Side-chain replacements in a minibinder against a Caedibacter UPF0102 protein

The surface this binder covers is one face of a helix, with hydrophobic side chains bordered by arginine and lysine, plus the neighbouring strands and loop. It belongs to UPF0102 protein BGO76_02070 from unclassified Caedibacter, and the 64-residue binder lays two helices against it. All structures and binding outcomes here are computed, not measured.

Target sequence: MQAERKGRWAERISRILLRLKGYQILATRYKTPVGEIDIIAKRRKILAIIEVKARSTQSLALESLGFSQQQRIQRAATWFLSKNPKLASLQVRFDIILVLPLRWNHLQNMWFIQNGD

Starting binder: MSERERLLREEAEAAAEFRVFLRRVSAIVEALKRRNPSGVAYFESVKKEIRKLAEEFDEVIRQQ

A model of the two together, with the target as the first chain:
């Protein structure tokens, strides 16, 4: 309960800061049969698929994102685009936002979708 | 101290940390409003979200 609540707080703060950076929030906690995405946002020609990590250190946060989770997020992004074809021209970017004690780090381009995967 | 009391204290401490951070975010929004007069309505909508979240943190902190 406390960990889930802190995660939801981190996501809300992240949405606020993304809006200040000029992003439009398109979805939050986007659930699909193949995976879930914490935040989907766009700015200019970028569609950002974002995972929010509320961890005590940066190294622990990065270690918690494994290959299988990356694949589920990629599949969920494909699902989202299939439902929103007007967004297909945007460049898809996979980001991590780290919410540490009193810090907020937006790590862009943490991995890529390969066309034809 | 009981396990429940410890968890509630830890939750309040996290809320207090986020509350401090949120005050800094609010200051950034005010600065952006001054630089972008045509965007005031947008920044006011962001401030509304900030106030809602701050009220939640304040309530959690107050319950301790």
């Amino acid at each position: 309960m406390q960990a889930e609540r802190k995660g939801r707080w981190a996501e809300r703060i992240s949405r606020i800061l993304l809006r200040l950076k000029g992003y439009q929030i398109l979805a939050t906690r986007y659930k699909t049969p193949v995976g879930e995405i914490d935040i989907i946002a766009k700015r200019r020609k970028i569609l950002a698929i974002i995972e929010v990590k509320a961890r005590s250190t940066q190294s622990l946060a990065l270690e918690s994102l494994g290959f299988s989770q990356q694949q589920r997020i990629q599949r969920a992004a494909t699902w989202f685009l299939s439902k929103n074809p007007k967004l297909a021209s945007l460049q898809v970017r996979f980001d991590i936002i780290l919410v540490l004690p009193l810090r907020w780090n937006h790590l862009q381009n943490m991995w890529f979708i390969q066309n034809g995967d | 101290m009981s396990e429940r009391e410890r968890l509630l204290r830890e939750e309040a401490e996290a809320a207090a940390e986020f509350r401090v951070f949120l005050r800094r975010v609010s200051a950034i929004v005010e600065a952006l409003k001054r630089r972008n007069p045509s965007g005031v309505a947008y920044f006011e909508s962001v401030k509304k979200e900030i106030r809602k979240l701050a009220e939640e943190f304040d309530e959690v902190i107050r319950q301790q």

Each variant is made from, and compared with, the baseline, meaning the best design so far.

1. The Phe18→Tyr variant shows essentially unchanged predicted binding. Either ring reaches from binder helix 1 to target Trp9, Ile13 and Val99, so the added hydroxyl appears tolerated without contributing much. The starting design remains the baseline.

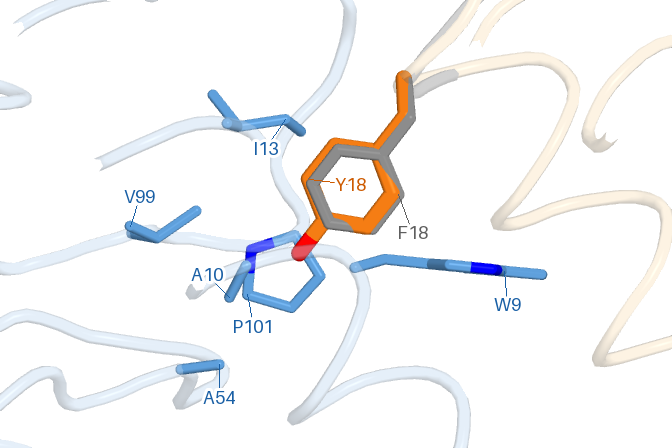
Phe18→Tyr near target Trp9, Ile13 and Val99, with the old binder overlaid on the new pose, the old side chain gray, the new one orange and target residues blue. The close-ups each come from a single predicted structure, whose polar contacts are dashed; the description keeps to bonds found in a majority of the models.

2. Variant Ala14→Thr + Phe18→Tyr behaves as an improved binder in the prediction. On helix 1, Thr14 keeps alanine's contact with target Lys6 and also reaches Trp9, while Tyr18 keeps phenylalanine's partners. Binder Val20 and Leu32 lose their contacts. Since Tyr18 alone is neutral, threonine's extra bulk probably supplies the gain, though it may need the tyrosine nearby. Both replacements enter the baseline.

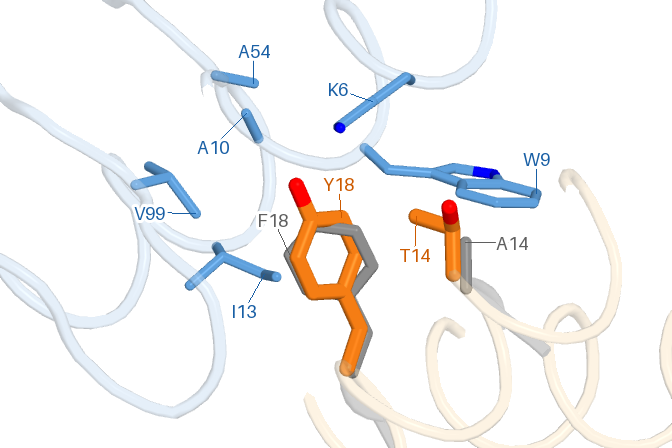
Ala14→Thr + Phe18→Tyr with target Lys6, Trp9, Ile13 and Val99.

3. Predicted binding under Glu11→Leu is severely impaired. Glu11, on helix 1, lies against target Arg5 and Trp9 and forms a salt bridge with that arginine. With leucine, the binder can no longer be placed reliably. Losing the charge pair is a plausible cause, but there are no trustworthy new contacts to inspect.

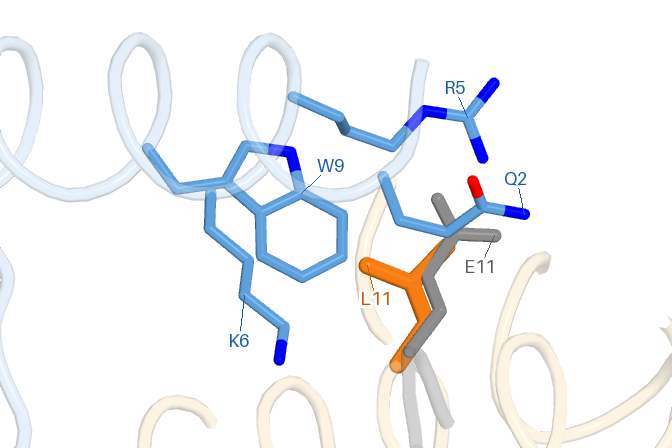
Glu11→Leu with target Gln2, Arg5, Lys6 and Trp9.

4. The computed effect of Glu49→Asp, judged against the baseline, is neutral. The shorter acid on helix 2 still touches target Ile16 and adds a salt bridge to Arg19, while binder Val20 regains target Leu102. The contacts do not explain why these additions bring no benefit, and Glu49 stays.

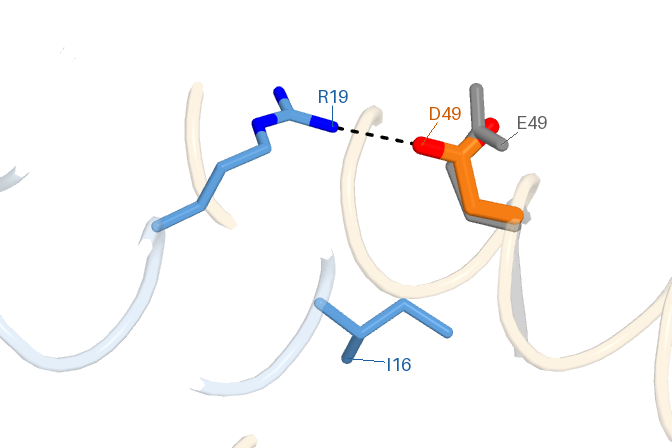
Glu49→Asp with target Ile16 and Arg19.

5. Checked in silico, Glu10→Arg + Val25→His looks like a downgrade. Both sit on helix 1, where position 10 has no lasting target contact before or after. His25 keeps valine's contact with target Leu17 and adds Leu20. A polar ring may suit these leucines poorly, although the charge reversal at position 10 could also contribute.

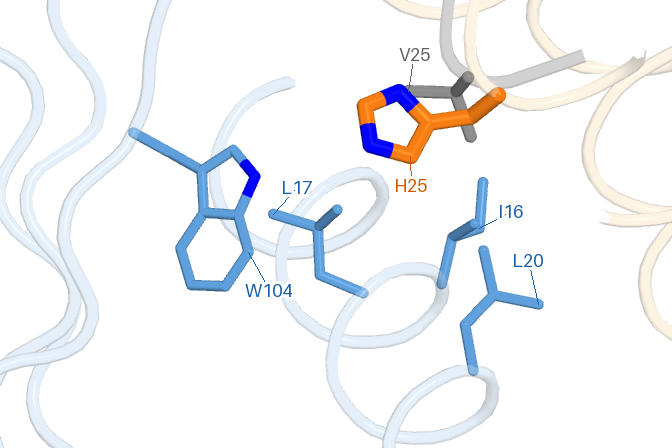
Val25→His with target Ile16, Leu17, Leu20 and Trp104.

6. Once Arg24→Phe + Glu56→Asp is made, the binder is expected to grip more loosely than the baseline. Arg24 on helix 1 only grazes target Leu102, and phenylalanine finds no stable partner. On helix 2, Asp56 keeps the salt bridge to target Arg12 but loses the hydrogen bond to Trp9, perhaps for lack of reach. Either replacement could be responsible.

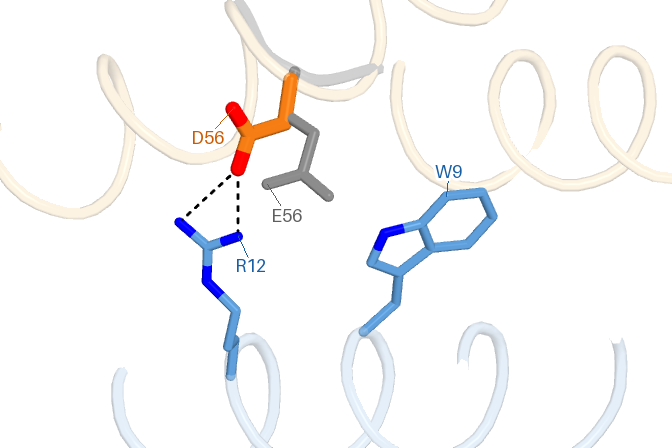
Glu56→Asp with target Trp9 and Arg12.

7. The Val29→Ala variant shows better predicted binding. This helix 1 position touches target Leu20 with either side chain. Elsewhere, binder Leu32 returns to target Leu20, binder Val20 returns to target Leu102, and binder Glu49 pairs with target Arg12. The smaller residue may let the helix settle more comfortably. Ala29 joins the baseline.

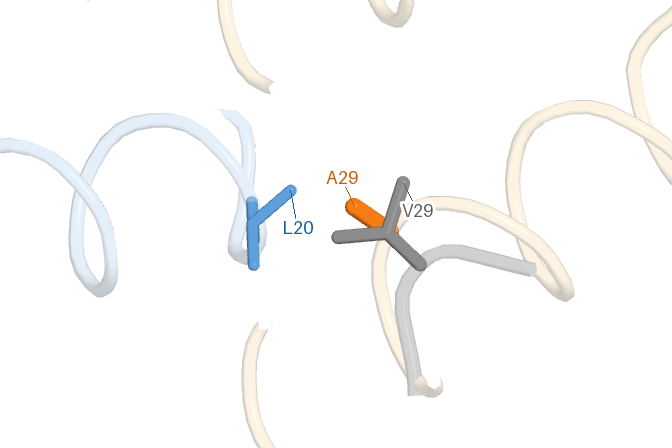
Val29→Ala beside target Leu20.

8. Variant Glu10→Asp + Glu11→Asp is modelled as equivalent to the baseline. Position 10 stays off the target, while Asp11 keeps the salt bridge to target Arg5 but gives up the packing against Gln2, Arg5 and Trp9. Other contacts come and go. Set beside the leucine result, this suggests that charge matters more than length at position 11. Neither replacement is kept.

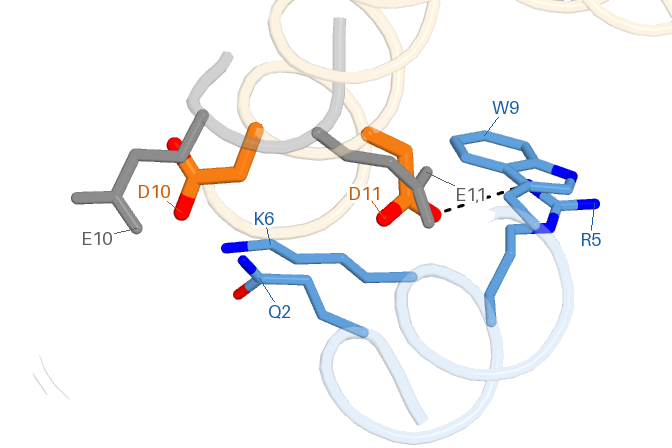
Glu10→Asp + Glu11→Asp with target Gln2, Arg5, Lys6 and Trp9.

9. Predicted binding under Phe21→Ile is greatly improved. Phe21, midway along helix 1, touches target Ile13, Leu17 and Trp104, whereas isoleucine meets Leu102, Arg103 and Trp104. Binder Glu17 now reaches target Leu102, and binder Val25 and Ile28 close onto target Trp104. Binder Tyr18 leaves that tryptophan, and Glu49 loses its salt bridge. The compact, branched side chain seems to seat the helix better against the target's loop and strand. Ile21 is carried forward.

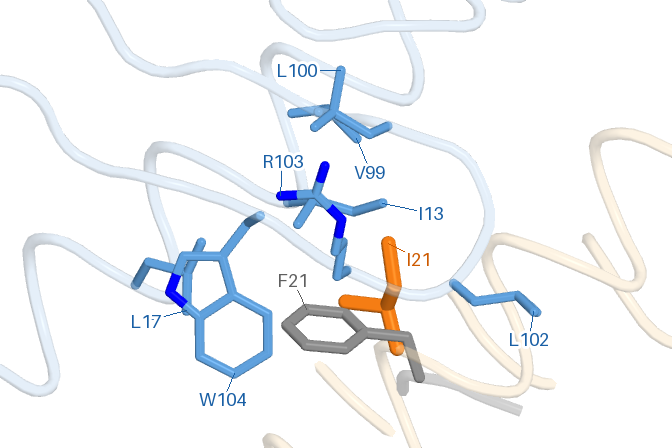
Phe21→Ile with target Ile13, Leu17, Leu102, Arg103 and Trp104.

10. The effect of Arg24→Val + Leu53→Glu on predicted binding is a large reduction. In this baseline, binder Arg24 hydrogen-bonds to the backbone of target Leu102 and rests on Trp104, while Leu53 on helix 2 lies against target Arg12. The variant has no dependable binding orientation. Valine's side chain cannot make that hydrogen bond, and glutamate puts charge at a packing position, but their effects cannot be separated.

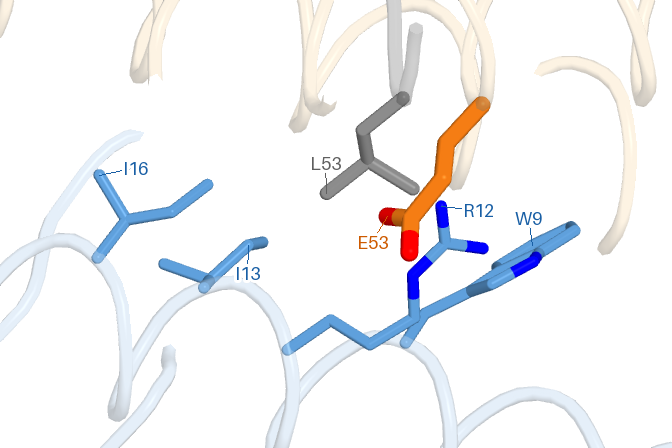
Leu53→Glu, overlaid on the earlier design's pose, with target Trp9, Arg12, Ile13 and Ile16.

11. In silico, Ala15→Gln looks like a step down. This helix 1 position still touches target Trp9, but binder Glu56 loses its hydrogen bond to that ring and its salt bridge to target Arg5. Binder Ile28 also takes over from Ala29 against target Leu20. The longer side chain probably crowds the arrangement around the tryptophan.

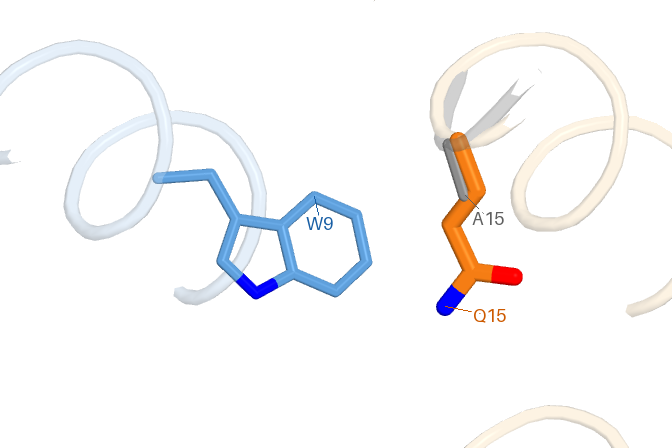
Ala15→Gln beside target Trp9.

12. With Tyr18→Trp, the binder is predicted to hold on about as tightly as the baseline. The larger ring keeps target Lys6, Trp9, Ile13 and Val99, adds Ala10 and Ala54, and hydrogen-bonds to the backbone of Leu100. There appears to be room for it, yet the extra contacts bring no clear gain, so Tyr18 stays.

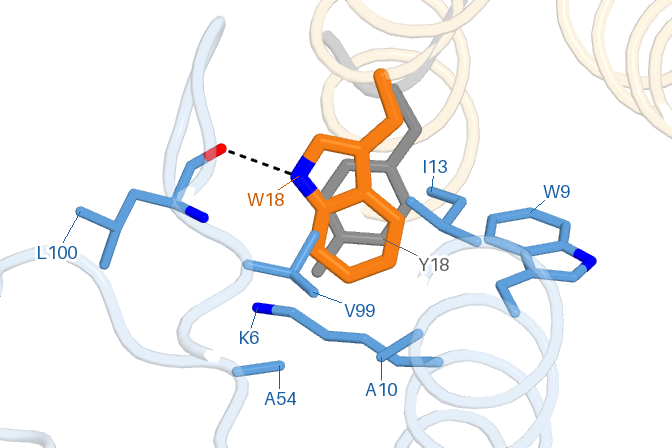
Tyr18→Trp with target Trp9, Ala10, Ile13, Ala54, Val99 and Leu100.

13. The Tyr18→Leu + Arg24→Asp variant shows much poorer predicted binding. Leu18 only brushes target Ile13 and Ile16, and Asp24 loses arginine's hold on target Leu102 and Trp104. Binder Val25 and Ile28 also come away from that tryptophan. Much of helix 1 seems to loosen, though the cost cannot be assigned to one replacement.

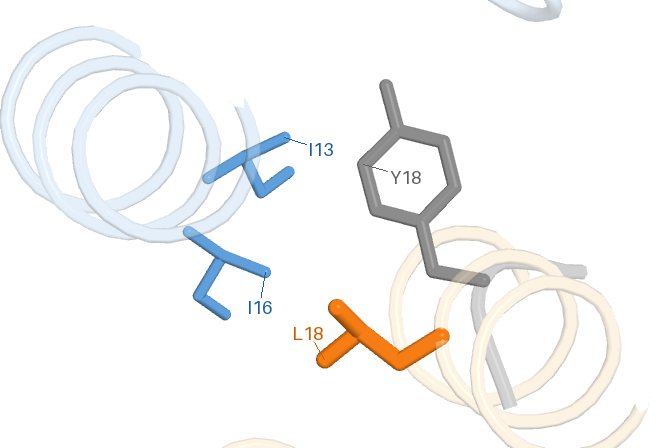
Tyr18→Leu near target Ile13 and Ile16, with the old binder overlaid on the new pose.

14. Variant Tyr18→Asp behaves as a weaker binder in the prediction. Aspartate retains target Ile13 but loses Lys6, Trp9 and Val99. A short, charged side chain is presumably a poor match for a largely nonpolar pocket that accepts phenylalanine, tyrosine and tryptophan.

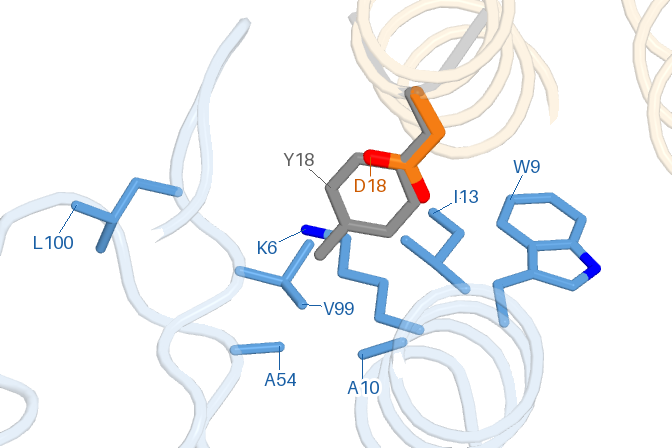
Tyr18→Asp with target Lys6, Trp9, Ile13 and Val99.

15. Modelled binding under Tyr42→His is preserved. Either ring on helix 2 lies against target Arg19 and hydrogen-bonds to its backbone, which probably explains why they are interchangeable. The baseline keeps tyrosine.

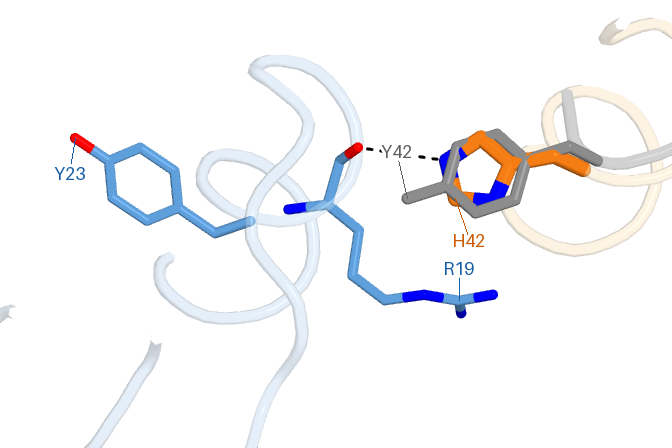
Tyr42→His with target Arg19 and Tyr23.

16. Judged against the baseline, Glu10→Lys + Phe57→Ser reduces predicted binding. Position 10 skims target Gln2 either way. Ser57 on helix 2 still touches target Trp9, and binder Leu53 joins it, but binder Glu11 and Thr14 lose that ring, and Glu56 loses its salt bridge to target Arg5. Removing the phenyl group may leave the tryptophan less supported, or the added lysine may be unfavourable near this basic surface.

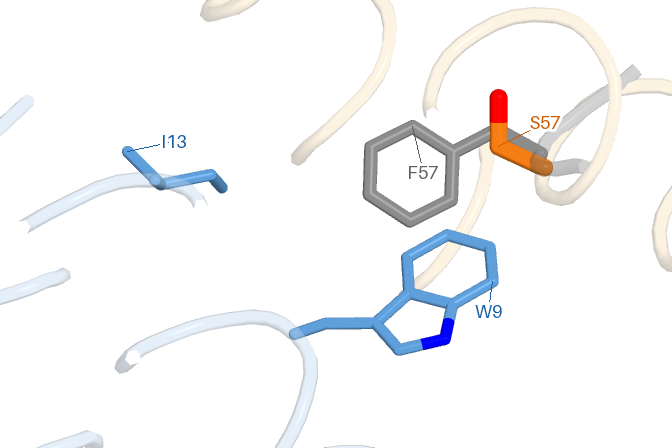
Phe57→Ser with target Trp9 and Ile13.

17. Checked computationally, Glu10→Thr + Val46→Tyr looks like a major downgrade. Thr10 now rests on target Gln2, and Tyr46 on helix 2 keeps target Arg19 and Leu20 while adding a hydrogen bond to the arginine's backbone. Farther away, binder Glu11 loses its packing against target Arg5 and Trp9, and binder Ile21 loses target Trp104. The bulky tyrosine may shift the whole binder, though it is not tested alone.

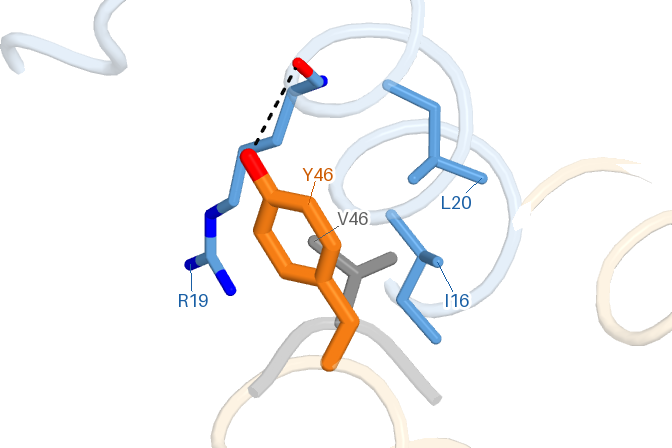
Val46→Tyr with target Ile16, Arg19 and Leu20.

18. Once Phe43→Trp + Lys52→Glu is made, the expected grip is about the same as the baseline's. On helix 2, Trp43 meets target Leu20 more lightly than phenylalanine does, and position 52 only grazes target Arg12 with either charge. Binder Val46 loses target Arg19 and Leu20, while binder Ile28 picks up that leucine, perhaps compensating. Neither replacement is kept.

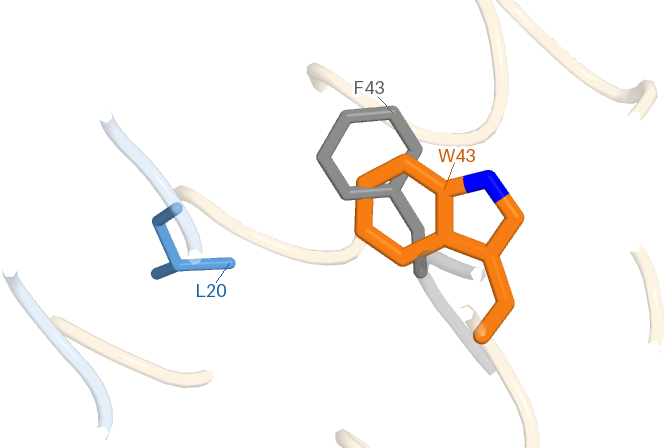
Phe43→Trp beside target Leu20.

19. The Val25→Ile variant shows no real change in predicted binding. Both branched side chains touch target Leu17 and Trp104, suggesting that valine already supplies enough nonpolar surface. A new contact between binder Leu7 and target Gln2 makes no evident difference, and Val25 stays.

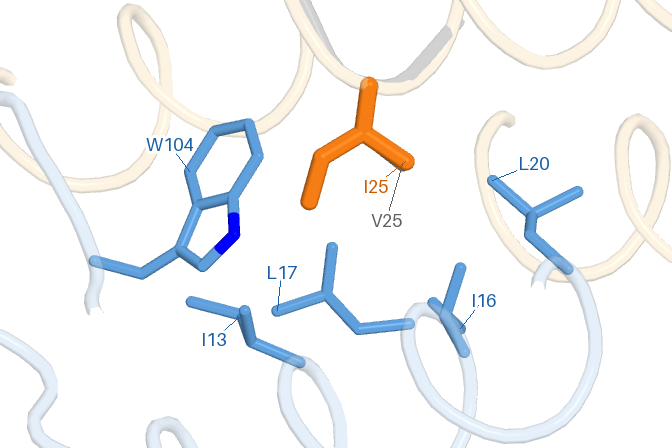
Val25→Ile with target Leu17, Leu20 and Trp104.

The best design overall carries Ala14→Thr + Phe18→Tyr + Phe21→Ile + Val29→Ala. It is predicted to bind far better than the start, with a confidently modelled interface.

Final binder: MSERERLLREEAETAAEYRVILRRVSAIAEALKRRNPSGVAYFESVKKEIRKLAEEFDEVIRQQ

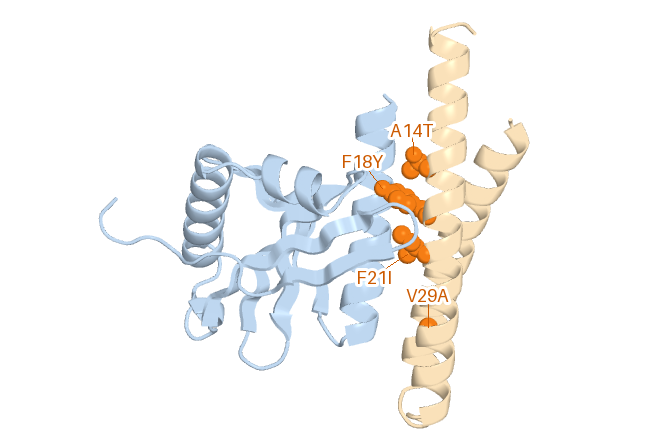
The final complex, with the target pale blue, the binder pale orange and the side chains that differ from the start as orange spheres.

For this target, the predictions favor a close fit along binder helix 1: an acid at 11 facing target Arg5, threonine at 14 and a small residue at 15 beside target Trp9, and an aromatic ring at 18 against target Ile13 and Val99. Isoleucine at 21 gives the clearest gain, meeting target Leu102 and Trp104 alongside binder Arg24. A branched hydrophobic residue suits 25, and alanine suits 29. On helix 2, the favored design keeps Glu56 and Phe57 at target Trp9, Leu53 at target Arg12, and Val46 plus a hydrogen-bonding ring at 42 against target Arg19.

The predictions argue against leucine in place of the acid at 11, glutamine's extra bulk at 15, and a short acid at 18. Replacing binder Arg24, putting polar residues at 25, 53 or 57, shortening 56 and enlarging 46 also look risky, though that evidence comes only from paired replacements.